A minibinder against an alkylhydroperoxidase family enzyme

The surface covered by the binder was a patch of helices and adjoining loops on an alkylhydroperoxidase family enzyme from Selenomonadaceae, a protein with a CxxC motif. The binder was a helical chain of 70 residues.

Target: MFDQNLKTKFYINHVEREDATGELKELYSHFPAEVMLPGMILIKSAVPELVRLNAEELAYFTKLPTISGKLITAIRYILAVRVHSAHCTNVNGGLLITMGMTEDMIAALLENEACDCFTDKENALIPFAVKATLSPDSVNREDMDKVRAVGWTDEELLQIVVAAINSLAGVNVFKVFQVKEK

Starting binder: MSVLERLVRVLKEVLKFDGADEETIEKVDELAEEVGGDPIALLKKVVEENKDNKYLLAFYGYMIIREEEQ

The two are predicted to dock like this:
């Protein structure tokens, strides 16, 4: 019971911030000292190269010129709900609220895979990214034509698909190594 | 240290990491006063005031608030 309010332990070894040395200590210094390291960073800490790659990927996707963090977070929120990740649902939902969405807007987003707070172009991308991630074999020429018709480029489509699929990969890595006993 | 104080420090760190100028970083203190010291209101305001919709500001700021609510 009380342990549910503490950090989740993992089945594999991980290196806490205070124990980090060498390259890992330098990598950890790029995260604000006042917060706990993200669970995904801690899981990867046994292999510092994976932490570096994850940090580089995060930096890339947080600064895309035409796909906003709010749009990516909306897509990740829908995906987290659909794959039953309570942790990711809570985190992404809180981020959407922080970025100005109301609870009613978030409910509409989940129901419609669209929201009045997004442009028509953005609202076309959301269902595409969700379908591409959950049902990749079903993506067809009509799907591609729809998103291209509203102005999404091949580069942007690749960016959002990779961002969306990688969020589920992270969910699964977390599920594999998170200790499930009490 | 209060949730507000922790939040201000984290937001300044993230802004500095992202290359914001000193004026932008110091404005966090002014915004904290404008919102009456409410942490979630400060976080929303800082995220709104930064033109690029800083994902890292929202993420790390929200994590501070979430940690303190547990």
């Amino acid at each position: 019971m009380f342990d549910q309010n503490l950090k989740t332990k993992f089945y594999i070894n991980h290196v806490e911030r205070e124990d980090a040395t060498g390259e890992l200590k330098e990598l950890y210094s790029h995260f604000p000292a006042e917060v706990m390291l993200p669970g995904m960073i801690l899981i990867k800490s046994a292999v510092p190269e994976l932490v570096r790659l994850n940090a580089e990927e995060l930096a890339y996707f947080t600064k895309l010129p035409t796909i906003s963090g709010k749009l990516i977070t909306a897509i990740r929120y829908i995906l987290a709900v659909r794959v039953h990740s309570a942790h990711c649902t809570n985190v992404n939902g809180g981020l959407l609220i922080t970025m100005g969405m109301t609870e009613d807007m978030i409910a509409a987003l989940l129901e419609n895979e669209a929201c009045d707070c997004f442009t028509d172009k953005e609202n076309a991308l959301i269902p595409f990214a969700v379908k591409a991630t959950l049902s990749p074999d079903s993506v067809n020429r009509e799907d591609m034509d729809k998103v291209r018709a509203v102005g999404w480029t091949d580069e942007e489509l690749l960016q959002i698909v990779v961002a969306a699929i990688n969020s589920l990969a992270g969910v699964n890595v977390f599920k594999v190594f998170q200790v499930k006993e009490k | 240290m209060s949730v507000l104080e922790r939040l201000v420090r984290v937001l300044k760190e993230v802004l500095k990491f992202d290359g914001a100028d000193e004026e932008t970083i110091e404005k966090v203190d002014e915004l904290a006063e404008e919102v009456g010291g409410d942490p979630i209101a400060l976080l929303k305001k800082v995220v709104e005031e930064n033109k690029d919709n800083k994902y890292l500001l929202a993420f790390y700021g929200y994590m501070i608030i979430r940690e303190e609510e547990q």

At the outset, the binder's first helix lay along the target loop from Pro32 to Val35. Its third helix met target Ile97 and Thr98, and its fourth stretched from that loop to target Thr62, Leu95 and Met99. All structures and outcomes here were computed, and none was confirmed by experiment. Each candidate was made from the best design so far, called the reference, and compared with it.

1. The K44Q, E67Q form of the binder was predicted to grip the target more tightly. Lys44 had rested against target Ile97 and Thr98; Gln44, in the third helix, stayed against Thr98 and hydrogen-bonded to the Ile97 backbone. In the fourth helix, Glu67 had only grazed the target loop, whereas Gln67 bonded to the backbone of Glu34 and Met36. A neutral amide can both donate and accept hydrogen bonds, which may have suited both sites. Both edits were carried forward, their separate contributions unknown.

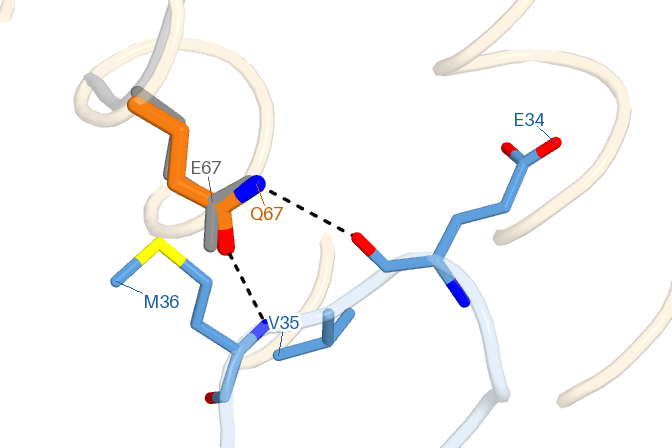
E67Q beside target Glu34, Val35 and Met36, with the old side chain gray, the new one orange and target residues blue. Throughout, dashed lines are the polar contacts of just the one model drawn; the description keeps to bonds found in a majority of the models.

2. In the K54E variant, predicted recognition of the target was far better than in the reference. Lys54, early in the fourth helix, had leaned on target Met99. Glu54 instead hydrogen-bonded to the backbone of Gly69 and Lys70, where a target helix began. The first turn of a helix exposes NH groups and carries partial positive charge, so it probably welcomed a carboxylate. This candidate became the reference.

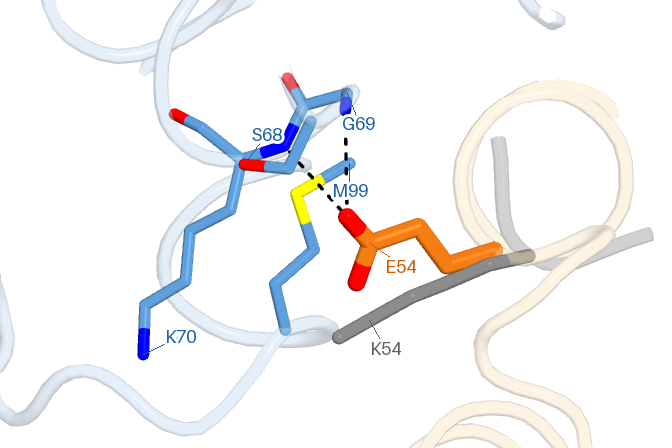
K54E with target Ser68, Gly69, Lys70 and Met99.

3. With E13P and Q67L, predicted affinity for the target worsened greatly. Glu13, in the first helix, had lain against target Pro32, but proline made no lasting contact and may have distorted that helix. Leu67 could not reproduce the glutamine's bonds to the target backbone and merely brushed target Met1. Either loss could have been responsible, and neither edit was kept.

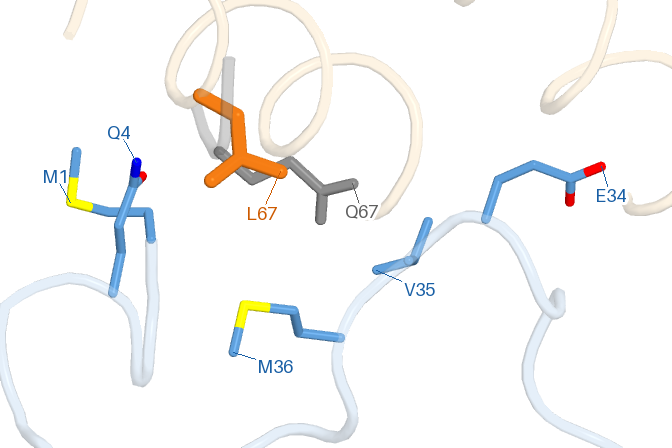
Q67L with target Met1, Gln4, Glu34, Val35 and Met36.

4. Once V10L and Y60R were introduced, the modelled interaction weakened sharply. Binder Val10 and Tyr60 had together covered target Phe31, Pro32 and Val35. Leu10 retained only Pro32, while Arg60, in the fourth helix, traded the ring's contacts for a hydrogen bond to the backbone of target His30. That bond was apparently poor compensation for uncovering a nonpolar patch, and the reference stood.

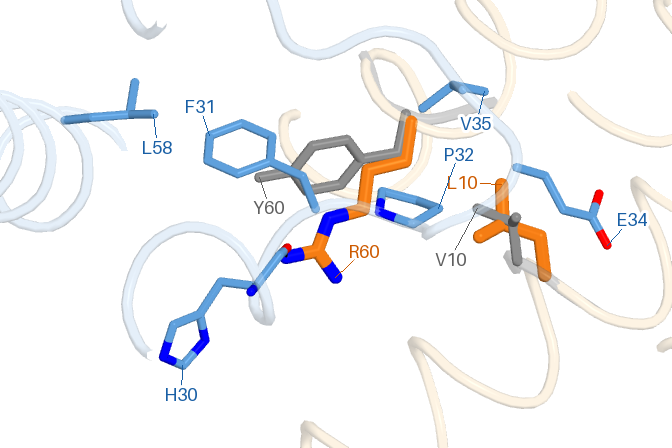
Y60R and V10L with target His30, Phe31, Pro32, Glu34, Val35 and Leu58.

5. The Y62R, I64V form was expected to hold the target about as tightly as the reference. Arg62 lay over target Gly94, Leu95 and Thr98 as tyrosine had, presumably using its long aliphatic stem. The shorter Val64 drew back from target Glu34 and Val35, while binder Arg6 gained a salt bridge to Glu34. Small gains and losses may have cancelled, and the edits were not retained.

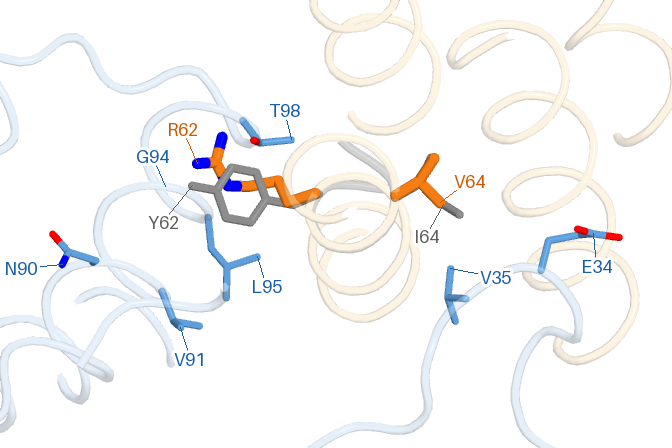
Y62R and I64V with target Glu34, Val35, Gly94, Leu95 and Thr98.

6. In the E13V, Y62F variant, computed recognition was poorer than in the reference. Val13 still touched target Pro32, and Phe62 kept target Gly94 and Thr98 but lost Leu95. Binder Met63 also shifted from target Val91 to Val35. These modest changes did not clearly explain the decline, and both edits were dropped.

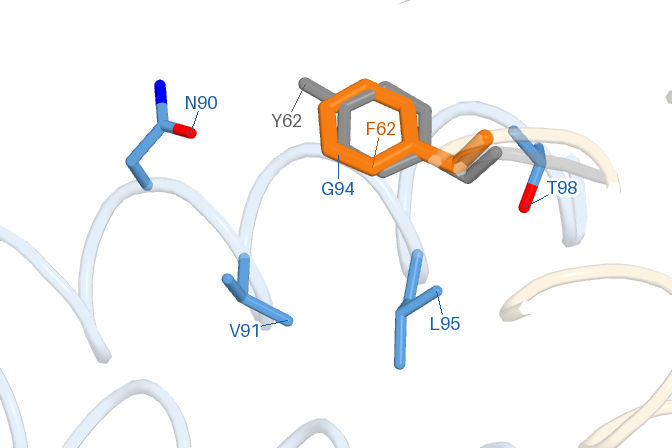
Y62F with target Asn90, Val91, Gly94, Leu95 and Thr98.

7. For R6D with N53S, predicted affinity fell. Arg6, in the first helix, had been only loosely near target Glu34, and neither Asp6 nor either residue at loop position 53 had a stable contact. The cost seemed indirect: the binder became more negative near Glu34, and its Tyr55 and Leu56 slipped off target Leu58. The reference was unchanged.

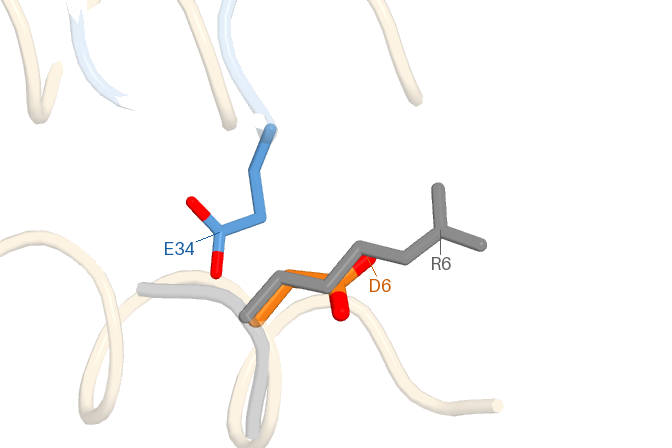
R6D and target Glu34.

8. Once E13I and E54S were in place, the predicted interaction became much weaker. Ile13 left target Pro32 and only skimmed Glu34. Ser54, short and uncharged, lost the bonds to the backbone of target Gly69 and Lys70. Given the gain from K54E alone, that loss was the likelier cause, though Ile13 may have contributed. Both edits were discarded.

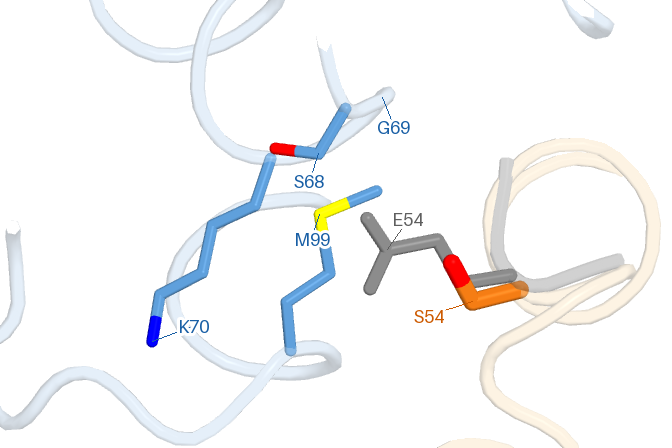
E54S with target Ser68, Gly69, Lys70 and Met99.

9. The Q44A, Y55F form was predicted to grip the target far less tightly. Ala44 gave up the bond to the backbone of target Ile97 and scarcely reached Thr98. Phe55, in the fourth helix, kept the tyrosine's contacts with target Leu58, Thr62 and Leu95 but lost Gly69. Both edits removed polar groups, and the damage could not be apportioned between them. Neither was kept.

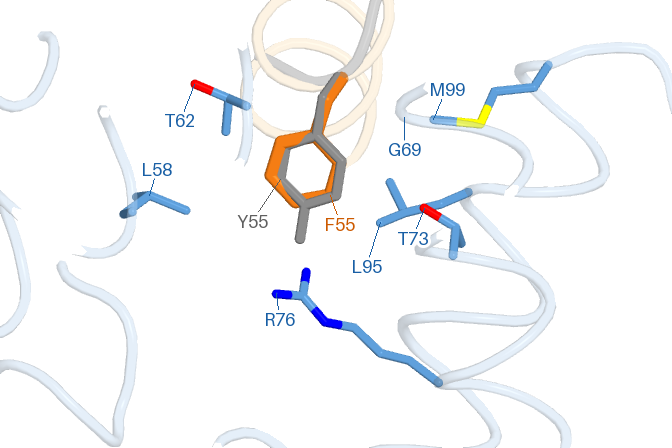
Y55F with target Leu58, Thr62, Gly69, Thr73, Arg76, Leu95 and Met99.

10. In the Y62W, Q67Y variant, modelled recognition fell below that of the reference. Trp62, although larger than tyrosine, touched only target Gly94, losing Leu95 and Thr98. Tyr67 settled against target Leu6 and Met36 without the glutamine's backbone bonds. Added ring surface seemed a poor substitute for fit and hydrogen bonding, and the pair was set aside.

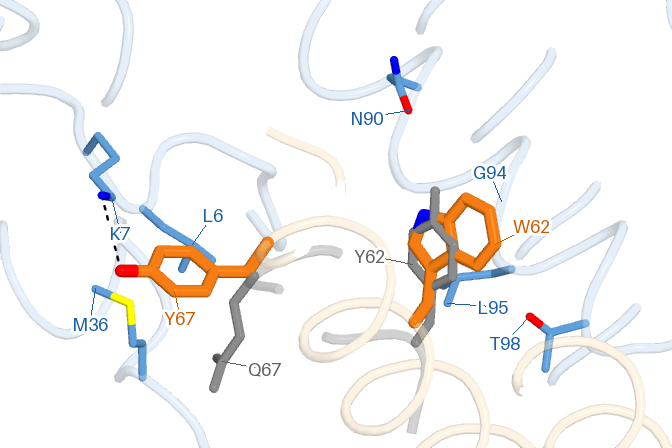
Y62W and Q67Y with target Leu6, Met36, Gly94, Leu95 and Thr98.

11. With F59Y and Y62F, predicted affinity was essentially maintained. Tyr59, in the fourth helix, kept the phenylalanine's contacts with target Pro38 and Leu95 and added Val91, while Phe62 again lost Leu95. Either Tyr59 offset a cost of Phe62, or the decline in candidate 6 owed more to E13V. The reference remained.

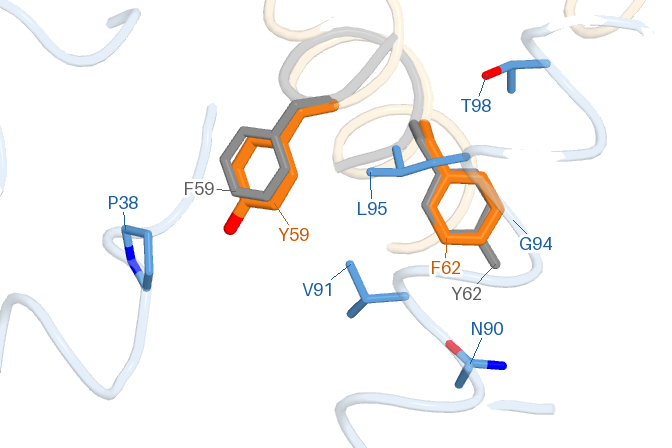
Y62F and F59Y with target Pro38, Val91, Gly94, Leu95 and Thr98.

12. Once E13K was introduced, the computed interaction persisted about unaltered. The binder's side chain left target Pro32 and formed a salt bridge with Glu34. Exposed ion pairs often yield little because they compete with water, and this one may only have repaid the lost contact. The edit was not adopted.

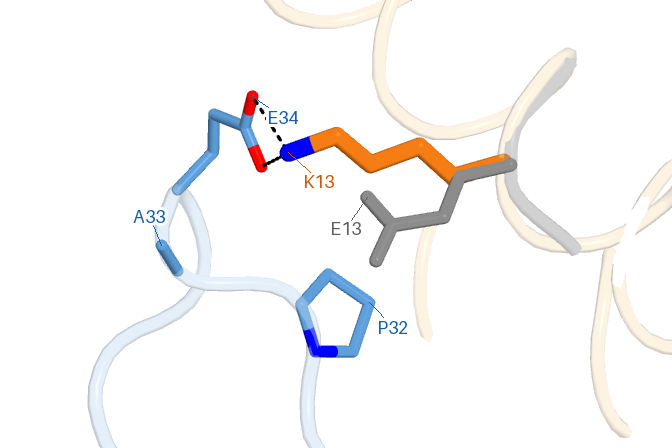
E13K with target Pro32, Ala33 and Glu34.

13. The M1D, Q44L form was expected to bind the target less tightly. Met1, at the binder's tip, had hardly met target Glu34, whereas Asp1 put a like charge close to it. Leu44 still rested on target Thr98 but could not bond to the Ile97 backbone. Repulsion and the missing bond were both plausible causes, and neither edit went forward.

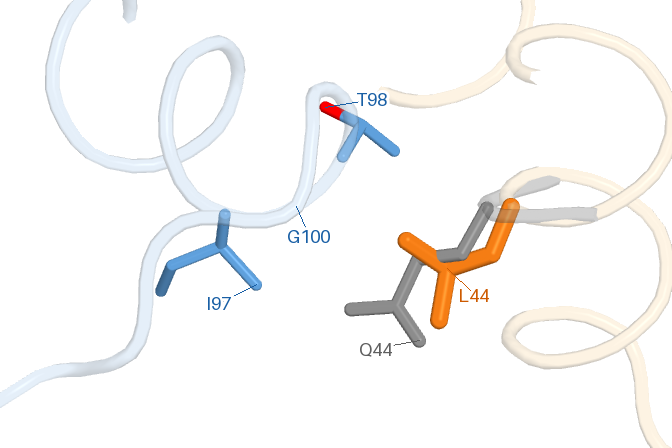
Q44L with target Ile97, Thr98 and Gly100.

14. In the F17K, A58S variant, predicted recognition improved over the reference. Phe17, in the first helix, had made only glancing contact with target His30; Lys17 hydrogen-bonded to its backbone. Ser58, in the fourth helix, preserved the alanine's contact with target Met99 and added a hydrogen bond to Thr98. Each supplied a polar partner without giving up close packing, though neither was tested alone. The pair entered the reference.

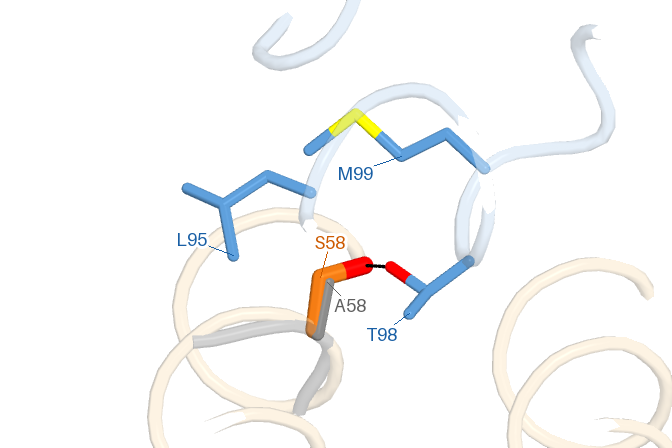
A58S with target Leu95, Thr98 and Met99.

15. For I40L, predicted affinity stayed about level. Leu40, in the third helix, reached target Ile97, which isoleucine had only brushed. The added nonpolar contact was perhaps too peripheral to matter, and Ile40 was retained.

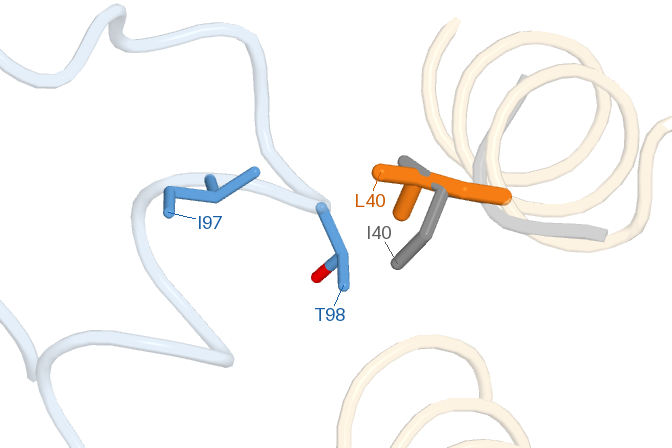
I40L with target Ile97 and Thr98.

16. Once R9K and E13K were introduced, the modelled interaction remained much the same. Lys9 preserved the arginine's salt bridge to target Glu34, and Lys13 added its own, removing a like-charge approach but leaving target Pro32. As in candidate 12, extra positive charge there brought no evident gain, so the reference stood.

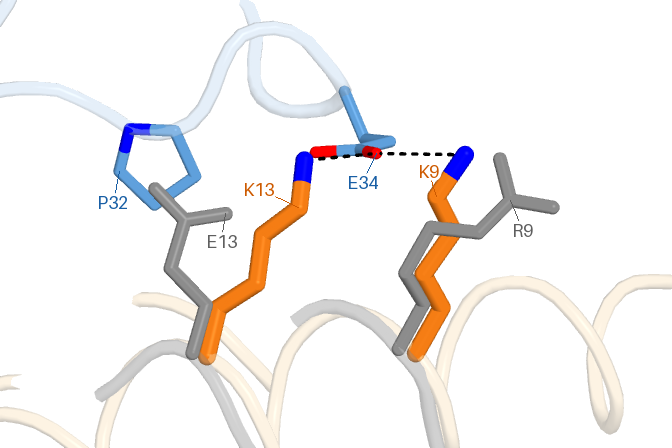
E13K and R9K with target Pro32 and Glu34.

17. The Y60F, E69Q form was predicted to grip about as tightly as the reference. Phe60 covered target Phe31, Pro32 and Val35 as tyrosine had, suggesting that the ring mattered more than the hydroxyl. Binder position 69 had no lasting contact either way. Binder Lys17 lost its bond to target His30 without apparent cost. Neither edit was kept.

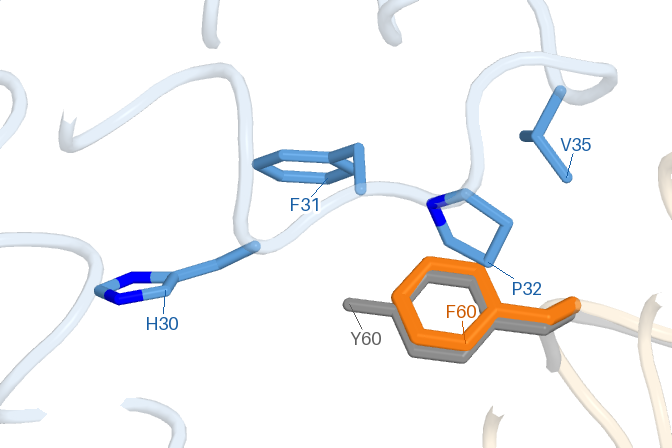
Y60F with target His30, Phe31, Pro32 and Val35.

18. In the E69Q variant, computed recognition roughly equalled that of the reference. Neither side chain engaged the target from this terminal loop, so the lost charge apparently mattered little. The edit was not retained, and its neutrality implied that Y60F had been close to neutral too.

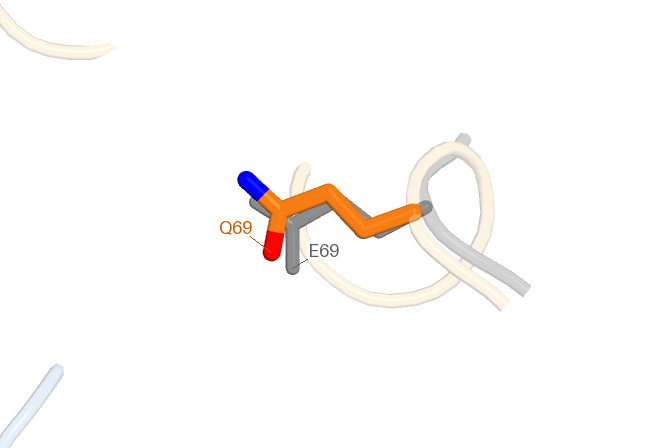
E69Q, with no target residue near enough to be drawn.

The best design was candidate 14, which carried F17K, K44Q, K54E, A58S and E67Q. Its interface was modelled with confidence, and it was predicted to bind far better than the starting design.

Final binder: MSVLERLVRVLKEVLKKDGADEETIEKVDELAEEVGGDPIALLQKVVEENKDNEYLLSFYGYMIIRQEEQ

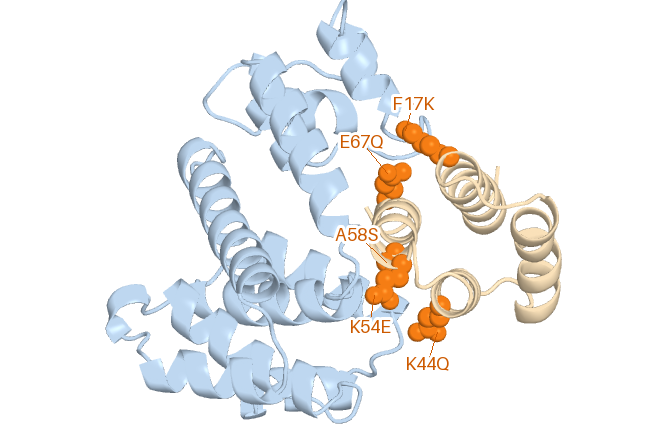
The final complex, with the target pale blue, the binder pale orange and side chains differing from the start as orange spheres.

The predictions favored a binder that surrounded its nonpolar contacts with hydrogen bonds to the target's exposed backbone. The clearest preference was for glutamate at binder position 54, facing the helix that began at target Gly69 and Lys70. Glutamines at 44 and 67, bonding to target Ile97 and to Glu34 and Met36, were also favored, as was the combination of Lys17 and Ser58, though all these were judged only in pairs.

Within that rim, the favored binders kept Val10 and an aromatic ring at 60 over target Phe31, Pro32 and Val35, Tyr55 against target Leu58, Thr62 and Leu95, and a ring at 59 beside target Pro38 and Leu95. Position 62 accepted tyrosine, arginine or phenylalanine in some combinations, and either arginine or lysine at 9 could pair with target Glu34.

The predictions disfavored candidates that replaced the backbone-binding side chains with short or nonpolar ones, or that put proline, valine or isoleucine at 13, arginine at 60, tryptophan at 62, or new acidic residues on the side facing target Glu34. Each of these came with a second edit, so the individual blame remained uncertain. Further salt bridges to Glu34 and extra packing against Ile97 offered no predicted gain.